Scientist: The surface this binder covers is largely helical and rich in methionine, with a loop along one side. It belongs to a DUF2383 domain-containing protein from Oscillospiraceae.

The target's sequence is MLTEAELLQYIYQTTEMGRDGIQSVLPHAEDETFHQALEQQLTEYEKLYGATGKMLRERGQEPKGLNPMVKASSEMMSAMKTMADHSTSKIAEMMIQGNTMGMTKSLKHLHDYHGKDERVRDLANKLLKTEEANIQQMKKFL

The starting design, a three-helix minibinder of 66 residues, is LSERTRRRQRRFRRRHGIAAMFALVMEAQDVLDELLAEHGEPTEEELERLVDEAFDRALDYLEREL

Folding the sequences together gives this model.
């Protein structure tokens, strides 16, 4: 059973991942329309990240990002920065696949949360809607 | 991280793609949080071992799911 704090920390960490992931591929996005789409998605993750952090602090919790050693130990960021195929279509494909996996994990977390805090549920639902909208937007660039 | 775990990560990426690495990082963080709840405040060396174990467990889990 997932607590409110545990769900909020997950949302904080997954939006951190979304932000960092987009930042990693932005230098590869040479098409102006595609670049703008990624910047818009970055802004949405930043908004969720900030709102989640504020909600945690209001509840007496210090927001905990992804552990720096977890991030430093991951091959993910290096792989994204050094992609051999960094065409618009390939990046969009990767984003769709990553957001789908993220949405799946986000749904499992929300289903494990049995609390009745409406604000927490609203925030988790905003994350899910953002992940779905991002997938639909990236489809246009395949 | 141990070299074995780094090699496992690279193999995982080649097999499942970069997108699967997002899931790996998030799962490793979940496992690390569980390990830290049982361990308490770790030293830096203890944290390195826990992170290494977290990635190994996350890889085991995801390779069964994917």
């Amino acid at each position: 059973m997932l607590t409110e704090a545990e769900l909020l920390q997950y949302i904080y960490q997954t939006t951190e991942m979304g932000r960092d992931g987009i930042q990693s591929v932005l230098p590869h996005a040479e098409d102006e329309t595609f670049h703008q789409a990624l910047e818009q998605q970055l802004t949405e993750y930043e908004k969720l990240y900030g709102a989640t952090g504020k909600m945690l602090r209001e509840r007496g919790q210090e927001p905990k990002g992804l552990n720096p050693m977890v991030k430093a130990s991951s091959e993910m960021m290096s792989a994204m920065k050094t992609m051999a195929d960094h065409s618009t279509s390939k990046i969009a494909e990767m984003m769709i696949q990553g957001n789908t996996m993220g949405m799946t994990k986000s749904l499992k977390h929300l289903h494990d949360y049995h609390g009745k805090d409406e604000r927490v549920r609203d925030l988790a639902n905003k994350l899910l809607k953002t992940e779905e909208a991002n997938i639909q937007q990236m489809k246009k660039f395949l | 991280l141990s070299e074995r775990t780094r090699r496992r990560q690279r193999r995982f990426r080649r097999r499942h793609g970069i997108a699967a690495m997002f899931a790996l990082v998030m799962e490793a963080q979940d496992v690390l949080d569980e390990l830290l709840a049982e361990h308490g405040e770790p030293t830096e060396e203890e944290l390195e071992r826990l992170v290494d174990e977290a990635f190994d467990r996350a890889l085991d889990y995801l390779e069964r799911e994917l």

Colleague: All the structures and shifts in binding we discuss are computed, with none measured. The binder's second helix lies across the target's methionines, flanked by its first and third. Each mutant is compared with the current lead, initially the starting design.

Scientist: The binder's Ala19, in helix two, rests on the target's Gln97, while its Glu41, in a loop, has no lasting contact. What would you expect from glycine in place of Ala19 and proline in place of Glu41?

Colleague: Probably stronger binding, so this mutant becomes the current lead. Gly19 only grazes the target's Met94, Gln97 and Gly98, and Pro41 stays clear. However, the backbone of binder His16 now hydrogen-bonds to Gln97, and binder Leu66 meets target Met101. Losing a methyl group may let the backbone approach, though this pair cannot separate the two changes.

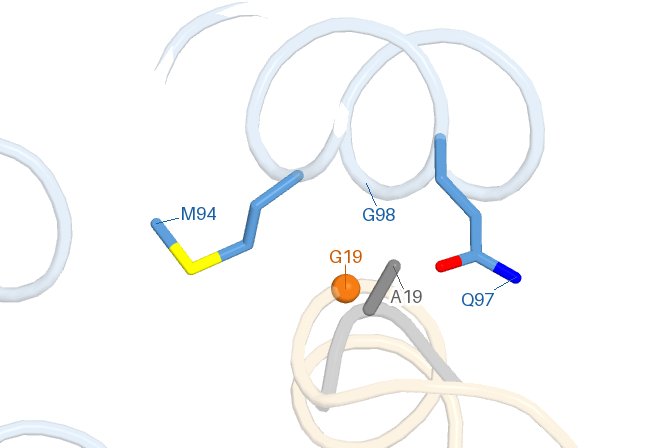
Glycine in place of Ala19 near the target's Met94, Gln97 and Gly98, with the old side chain gray, the new one orange and target residues blue. Only one of the repeated predictions is pictured each time, with dashes for its possible hydrogen bonds; the text counts only contacts that most of the models share.

Scientist: I need a binder at least as good as the current lead. Leu1, at the binder's tip, lies against the target's Ser73. Does valine in place of Leu1 clear that bar?

Colleague: Yes, it is predicted to surpass it, and Val1 is carried forward. Valine keeps that contact, while binder Arg6 gains contact with Ser73 and a hydrogen bond to the target's Ala72 backbone. Binder Ile18 loses target Met80. The shorter side chain perhaps gives Arg6 room to settle.

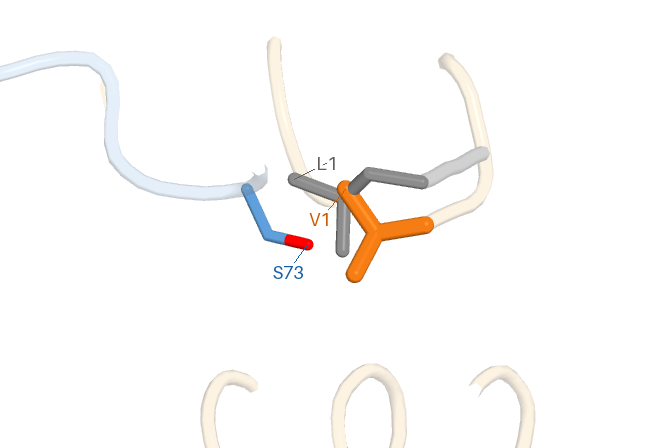
Valine in place of Leu1, beside the target's Ser73.

Scientist: The binder's Leu47, in helix three, touches the target's Met69. True or false: with glutamate in place of Leu47, it no longer binds as well.

Colleague: False; it is predicted to bind about as well, and the lead stays. Glutamate still touches Met69 and adds a hydrogen bond to the target's Asn67. That bond may just offset the loss of a greasy side chain.

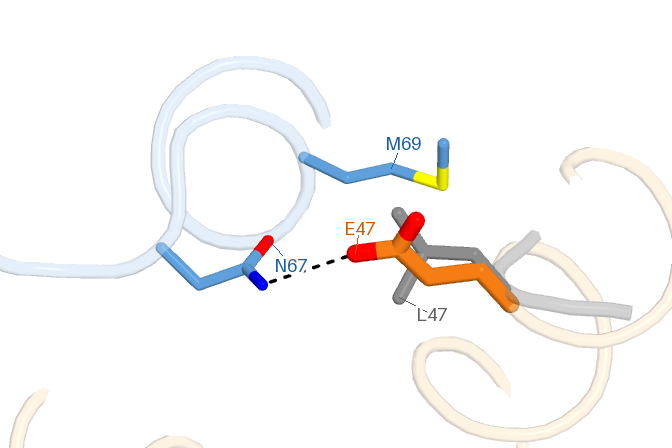
Glutamate in place of Leu47, with the target's Asn67 and Met69.

Scientist: The binder's Arg13, in helix one, contacts target Ala79, and its terminal Leu66 contacts target Met101. How would you classify binding with methionine in place of Arg13 and valine in place of Leu66?

Colleague: Decreased, in the prediction. Met13 touches the target's Glu75 and Ala79, but Val66 loses hold of Met101. Helix two also gives up contacts, including a backbone hydrogen bond from binder Ala20 to target Gln97. Valine may be too short, or the positive charge near Glu75 may be missed.

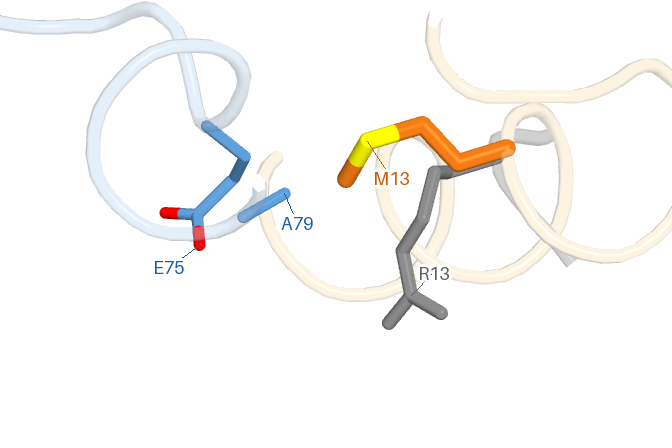
Methionine in place of Arg13, with the target's Glu75 and Ala79.

Scientist: The binder's Glu38, in helix two, has no stable contact, and Leu47 sits on target Met69. What should alanine in place of Glu38 and glutamate in place of Leu47 do?

Colleague: Probably nothing much, so neither is kept. Ala38 stays off the target, Glu47 again bonds to Asn67, and binder Arg6 loses its packing against target Glu75. Trimming a side chain outside the interface appears to cost little here.

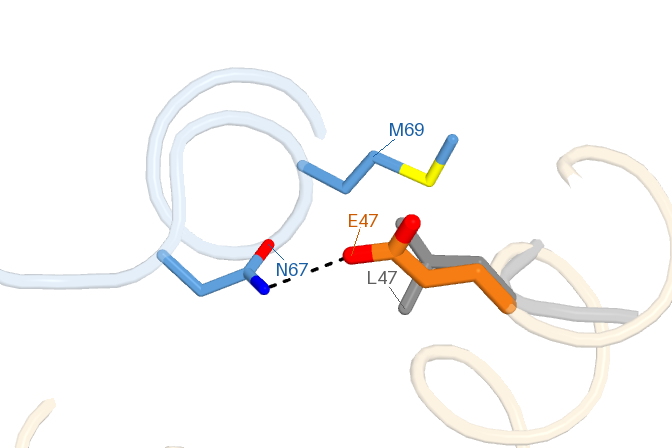
Glutamate in place of Leu47, shown against the target's Asn67 and Met69.

Scientist: The binder's Arg10, in helix one, forms a salt bridge with target Glu75, and its Leu32, in helix two, leans on target Asn67. Does isoleucine in place of Arg10, with valine in place of Leu32, at least match the lead?

Colleague: No, it is predicted to fall short. Ile10 scarcely reaches Glu75, Val32 shifts to the target's Val70, and binder Arg6 loses its bond to target Ala72 and its packing on Ser73. The missing salt bridge is a plausible cause, though valine's share is unknown.

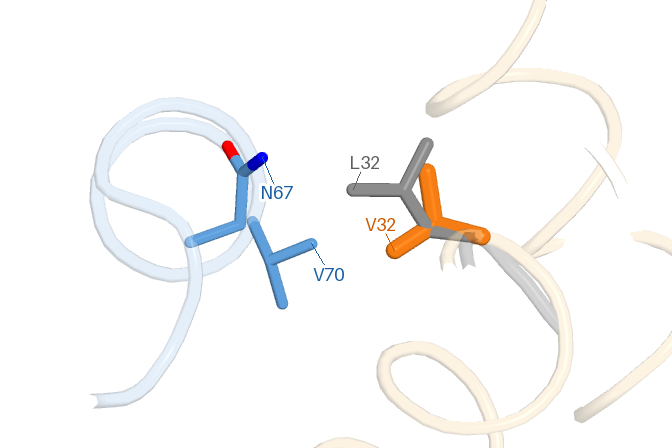
Valine in place of Leu32, near the target's Asn67 and Val70.

Scientist: The binder's Gly19 skims target Met94, Gln97 and Gly98, and its Phe55, in helix three, covers target Val70, Ser73 and Ser74. True or false: tyrosine in place of Gly19 and tyrosine in place of Phe55 weaken binding.

Colleague: True, the predicted binding is far weaker. Tyr55 keeps its contacts and bonds to the Val70 backbone, and Tyr19 meets the target's Gln97 and Met101. But binder His16 and Ala20 lose their backbone bonds to Gln97, and Ile18 loses target Met83. I suspect the ring at 19 props the surfaces apart.

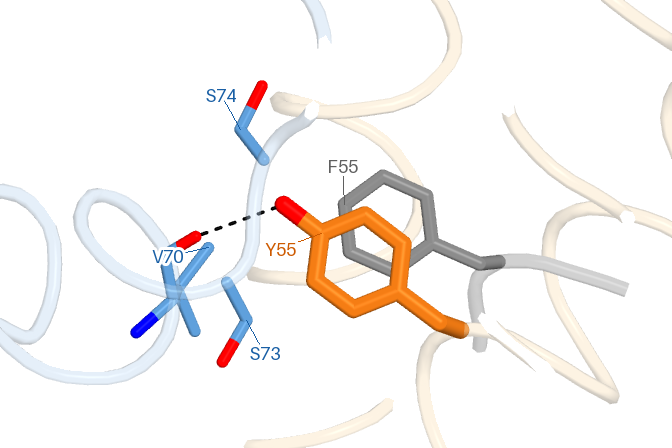
Tyrosine in place of Phe55, with the target's Val70, Ser73 and Ser74.

Scientist: The binder's Gln9, in helix one, bonds to the backbone of target Ser73 and Glu75. Its Met26, in helix two, nestles among target Tyr10, Gln13, Thr14, Met17 and Lys105. Is binding increased, decreased or unchanged with tyrosine in place of Gln9 and asparagine in place of Met26?

Colleague: Greatly decreased, as modelled. Tyr9 keeps the bond to Ser73 but not to Glu75, and binder Arg6 loses several contacts. Asn26 bonds to Thr14 but leaves Gln13. A short amide probably fills that site poorly compared with flexible, nonpolar methionine, although either change could be responsible.

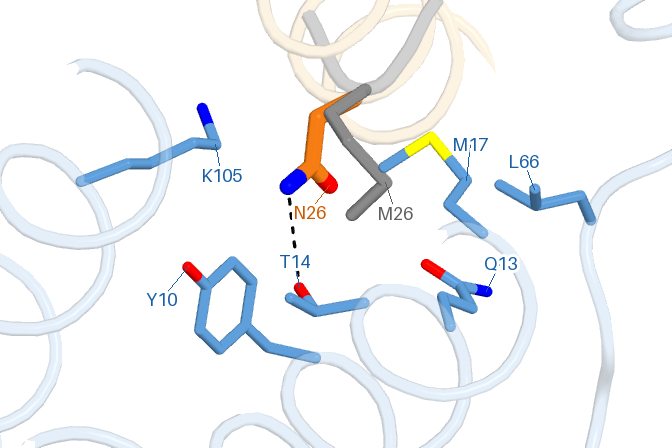
Asparagine in place of Met26, among the target's Tyr10, Gln13, Thr14, Met17, Leu66 and Lys105.

Scientist: The binder's Gly19 sits lightly by target Gln97, and its Tyr61, in helix three, just brushes target Lys108. What do you expect from phenylalanine in place of Gly19 and glutamine in place of Tyr61?

Colleague: Probably much weaker binding. Gln61 makes no lasting contact. Phe19 reaches Gln97 and Met101, and the same backbone bonds and Met83 contact disappear as with tyrosine. That repetition points to bulk at 19, though both rings come with a second change.

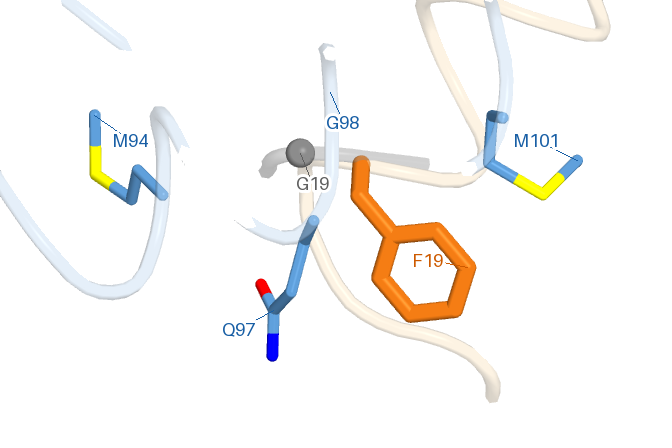
Phenylalanine in place of Gly19, near the target's Met94, Gln97, Gly98 and Met101.

Scientist: Take alanine in place of Gly19 by itself, where the binder hardly touches target Met94, Gln97 and Gly98. Is that at least as good as the lead?

Colleague: No, its predicted binding falls short. Alanine rests on Gln97, and the backbone bonds from His16 and Ala20 vanish again. This isolates position 19: even a methyl group seems to obstruct the close approach that glycine allows.

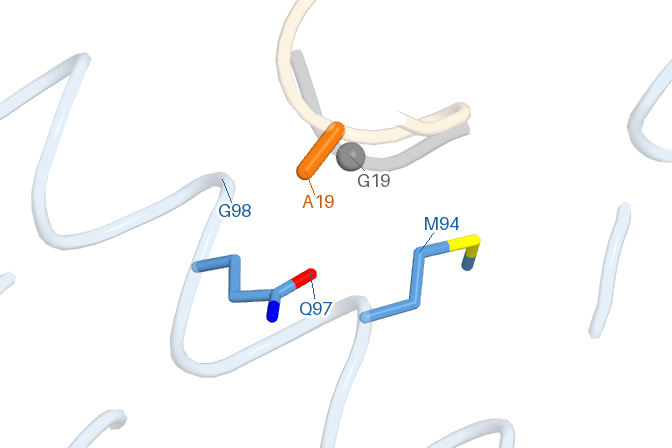
Alanine in place of Gly19, beside the target's Met94, Gln97 and Gly98.

Scientist: In helix two, the binder's Glu27 pairs with target Lys105. Its Gln29 touches target Gln13 and Leu66 and bonds to the Asn67 backbone. True or false: phenylalanine in place of Glu27 and arginine in place of Gln29 leave it binding less well.

Colleague: True, and by a wide predicted margin. No reliable bound arrangement emerges, so I cannot describe new contacts. Removing an acid and adding a base near the target's Lys105 and Lys64 could be unfavorable, but that is only chemical inference.

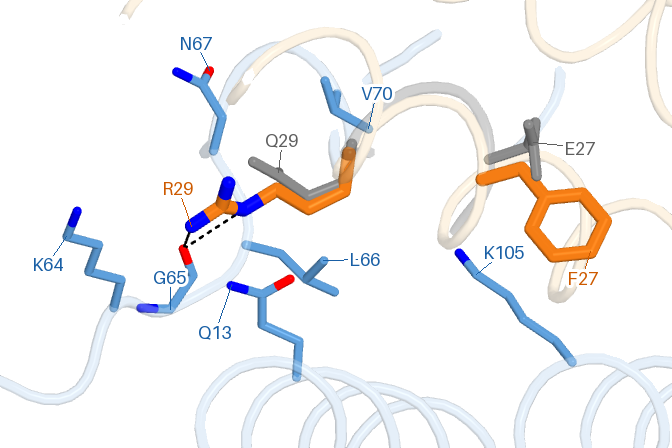
Arginine in place of Gln29 and phenylalanine in place of Glu27, with the target's Gln13, Lys64, Leu66, Asn67 and Lys105.

Scientist: The binder's Phe22, in helix two, sits against target Met17, Gly21, Met76, Met80 and Gly98. Its Val51, in helix three, touches target Met69 and Val70. How do you classify lysine in place of Phe22 with proline in place of Val51?

Colleague: Predicted binding is decreased. Lys22 retains only Met17 and Gly98, Pro51 only Met69, and the backbone bonds to Gln97 go, although binder Leu32 picks up Met69 and Val70. A charge suits this oily hollow poorly and proline can distort a helix, so both may contribute.

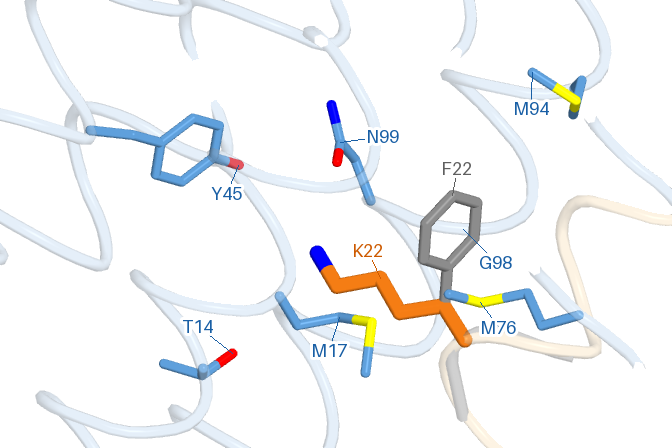
Lysine in place of Phe22, with target residues including Met17, Met76, Met94 and Gly98.

Scientist: The binder's Gln29 touches target Gln13 and Leu66 and bonds to Asn67, which binder Leu32 also contacts. What would asparagine in place of Gln29 and valine in place of Leu32 do?

Colleague: Probably strengthen binding, and this mutant becomes the current lead. Asn29 keeps the Leu66 contact and Asn67 backbone bond while adding a hydrogen bond to Gln13. Val32 moves onto target Val70. The shorter amide and the nonpolar pairing both look suitable, but neither is isolated. Valine also appears in a weaker mutant, so it guarantees nothing.

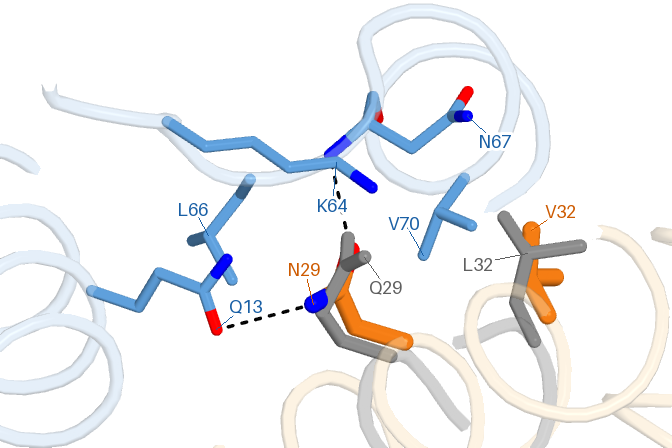
Asparagine in place of Gln29 and valine in place of Leu32, with the target's Gln13, Lys64, Leu66, Asn67 and Val70.

Scientist: The binder's Leu47 still lies on target Met69. Does glutamate in place of Leu47 measure up to this lead?

Colleague: Yes, it roughly matches it in the prediction, and leucine stays. Glutamate again keeps Met69 and bonds to target Asn67, apparently another even trade.

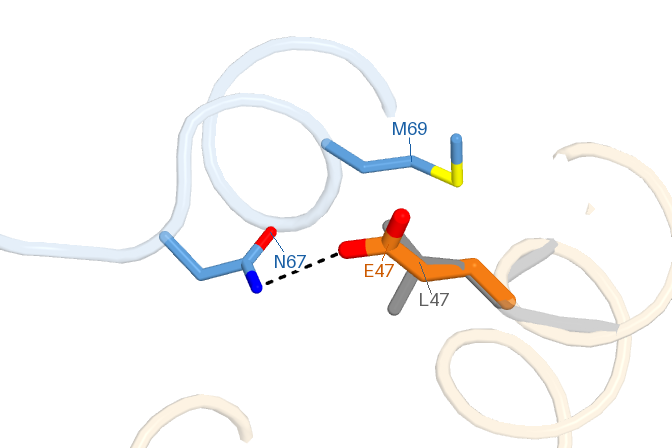
Glutamate in place of Leu47, next to the target's Asn67 and Met69.

Scientist: The binder's Ile18, in helix two, touches target Ala79, Met83 and Met94, and Leu47 touches Met69. True or false: leucine in place of Ile18 with glutamate in place of Leu47 weakens binding.

Colleague: False; computed binding is about the same, so neither is adopted. Leu18 adds target Met80 to its partners, and Glu47 bonds to Asn67 as before. Extra contacts need not bring a gain.

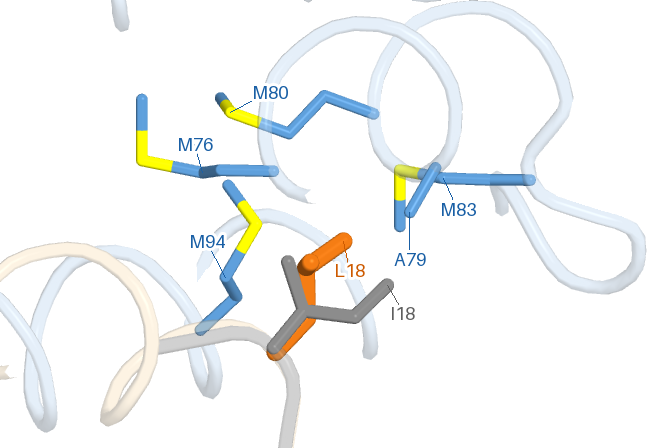
Leucine in place of Ile18, among the target's Met76, Ala79, Met80, Met83 and Met94.

Scientist: And how would you classify leucine in place of Ile18 alone, against that same patch of Ala79, Met83 and Met94?

Colleague: Essentially unchanged, by prediction, and isoleucine remains. Leucine again reaches Met80, while binder Met26 slips off target Lys105. The pliable methionines probably accommodate either nonpolar shape.

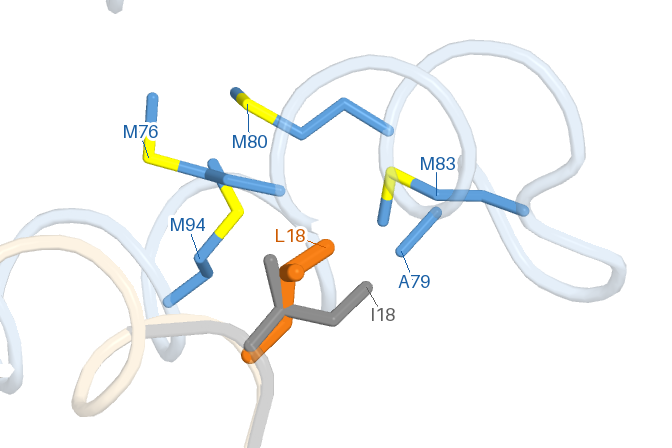
Leucine in place of Ile18, facing the target's Met76, Ala79, Met80, Met83 and Met94.

Scientist: The binder's Ala23, in helix two, rests on target Met101. What do you expect from glycine in place of Ala23?

Colleague: Probably little effect on binding, so the lead stands. Gly23 hardly touches Met101, which loses binder Ala20 and Leu66 but gains Leu62. The His16 bond to Gln97 also goes. The repacking may compensate, and that bond alone evidently does not decide the outcome.

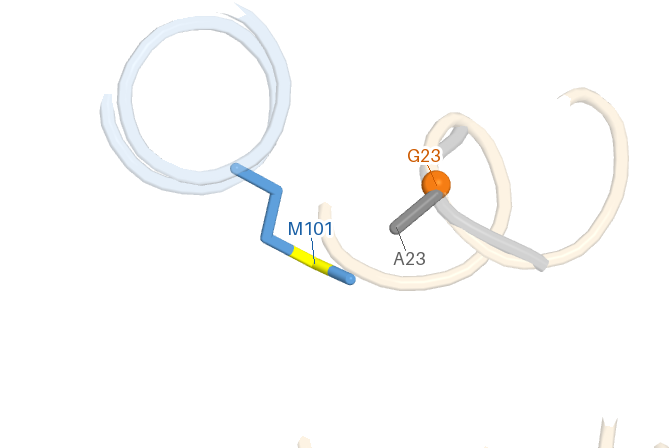
Glycine in place of Ala23, beside the target's Met101.

Scientist: The binder's Leu36, in helix two, only grazes target Asn67, and its Glu63, in helix three, has no lasting contact. Does lysine in place of Leu36 with aspartate in place of Glu63 hold the lead's level?

Colleague: No, it is predicted to fall far short. Lys36 still just grazes Asn67 and Asp63 stays clear, so their own contacts do not explain it. Elsewhere, binder His16, Ile18 and Phe22 lose target Gln97, Met83 and Gly98 respectively. The binder's own helix packing might be disturbed.

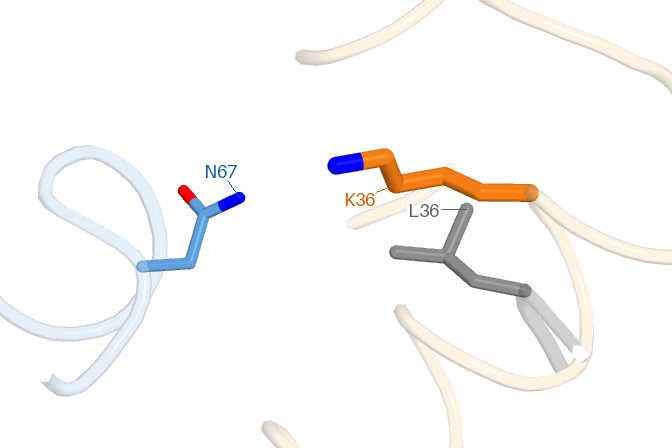
Lysine in place of Leu36, near the target's Asn67.

Scientist: The binder's Glu44, in helix three, brushes target Met69. True or false: with arginine in place of Glu44, it binds less well.

Colleague: False; it is expected to bind about as well, and the change is not kept. Arginine lies against Met69, but this peripheral spot seems indifferent to which charge it holds.

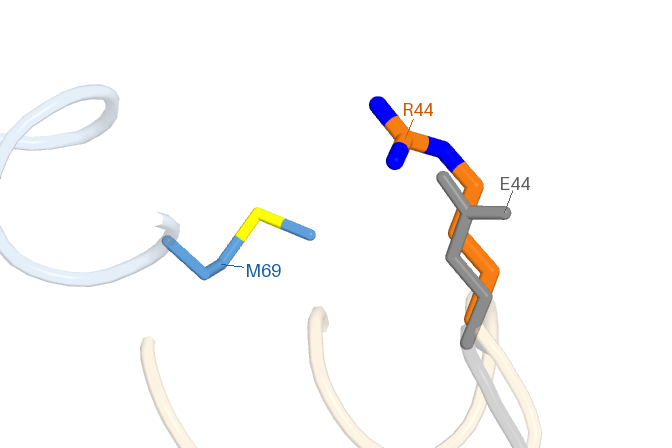
Arginine in place of Glu44, with the target's Met69.

Scientist: Which design comes out best overall?

Colleague: The one carrying Val1, Gly19, Asn29, Val32 and Pro41. It is predicted to bind far better than the start, with a confidently modelled interface.

Its sequence is VSERTRRRQRRFRRRHGIGAMFALVMEANDVVDELLAEHGPPTEEELERLVDEAFDRALDYLEREL

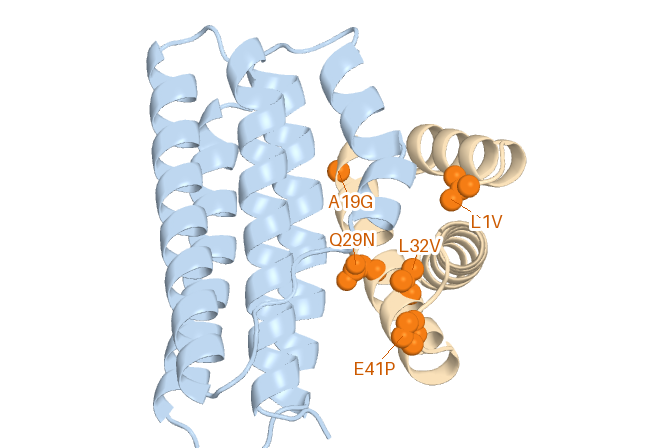
The final complex, with the target pale blue, the binder pale orange and side chains that differ from the start as orange spheres.

Scientist: So what does this target want from a binder?

Colleague: The predictions favor a nonpolar face on helix two, with Ile18 or Leu18, Met21, Phe22, Val25 and Met26 against the target's methionine-rich surface. They favor glycine at 19, which seems to let the binder's backbone reach target Gln97, and valine at 1 beside target Ser73. Asn29 with Val32 is favored as a pair along the target's loop and Val70, with binder Val51 and Phe55 packing nearby.

Around that core, the best model keeps complementary charges: binder Arg6 and Arg10 against target Glu75, Glu27 and Asp30 against Lys105, and Asp33 against Lys64. Binder positions 23, 38, 44 and 47 tolerate the changes tried.

The clearest thing to avoid is a side chain at 19, especially a ring. On evidence from paired changes only, the predictions also discourage polar residues at 22 or 26, proline at 51, giving up the salt bridges at 10 or 27, and assuming that residues such as Leu36 and Glu63 are free to change because they hardly meet the target.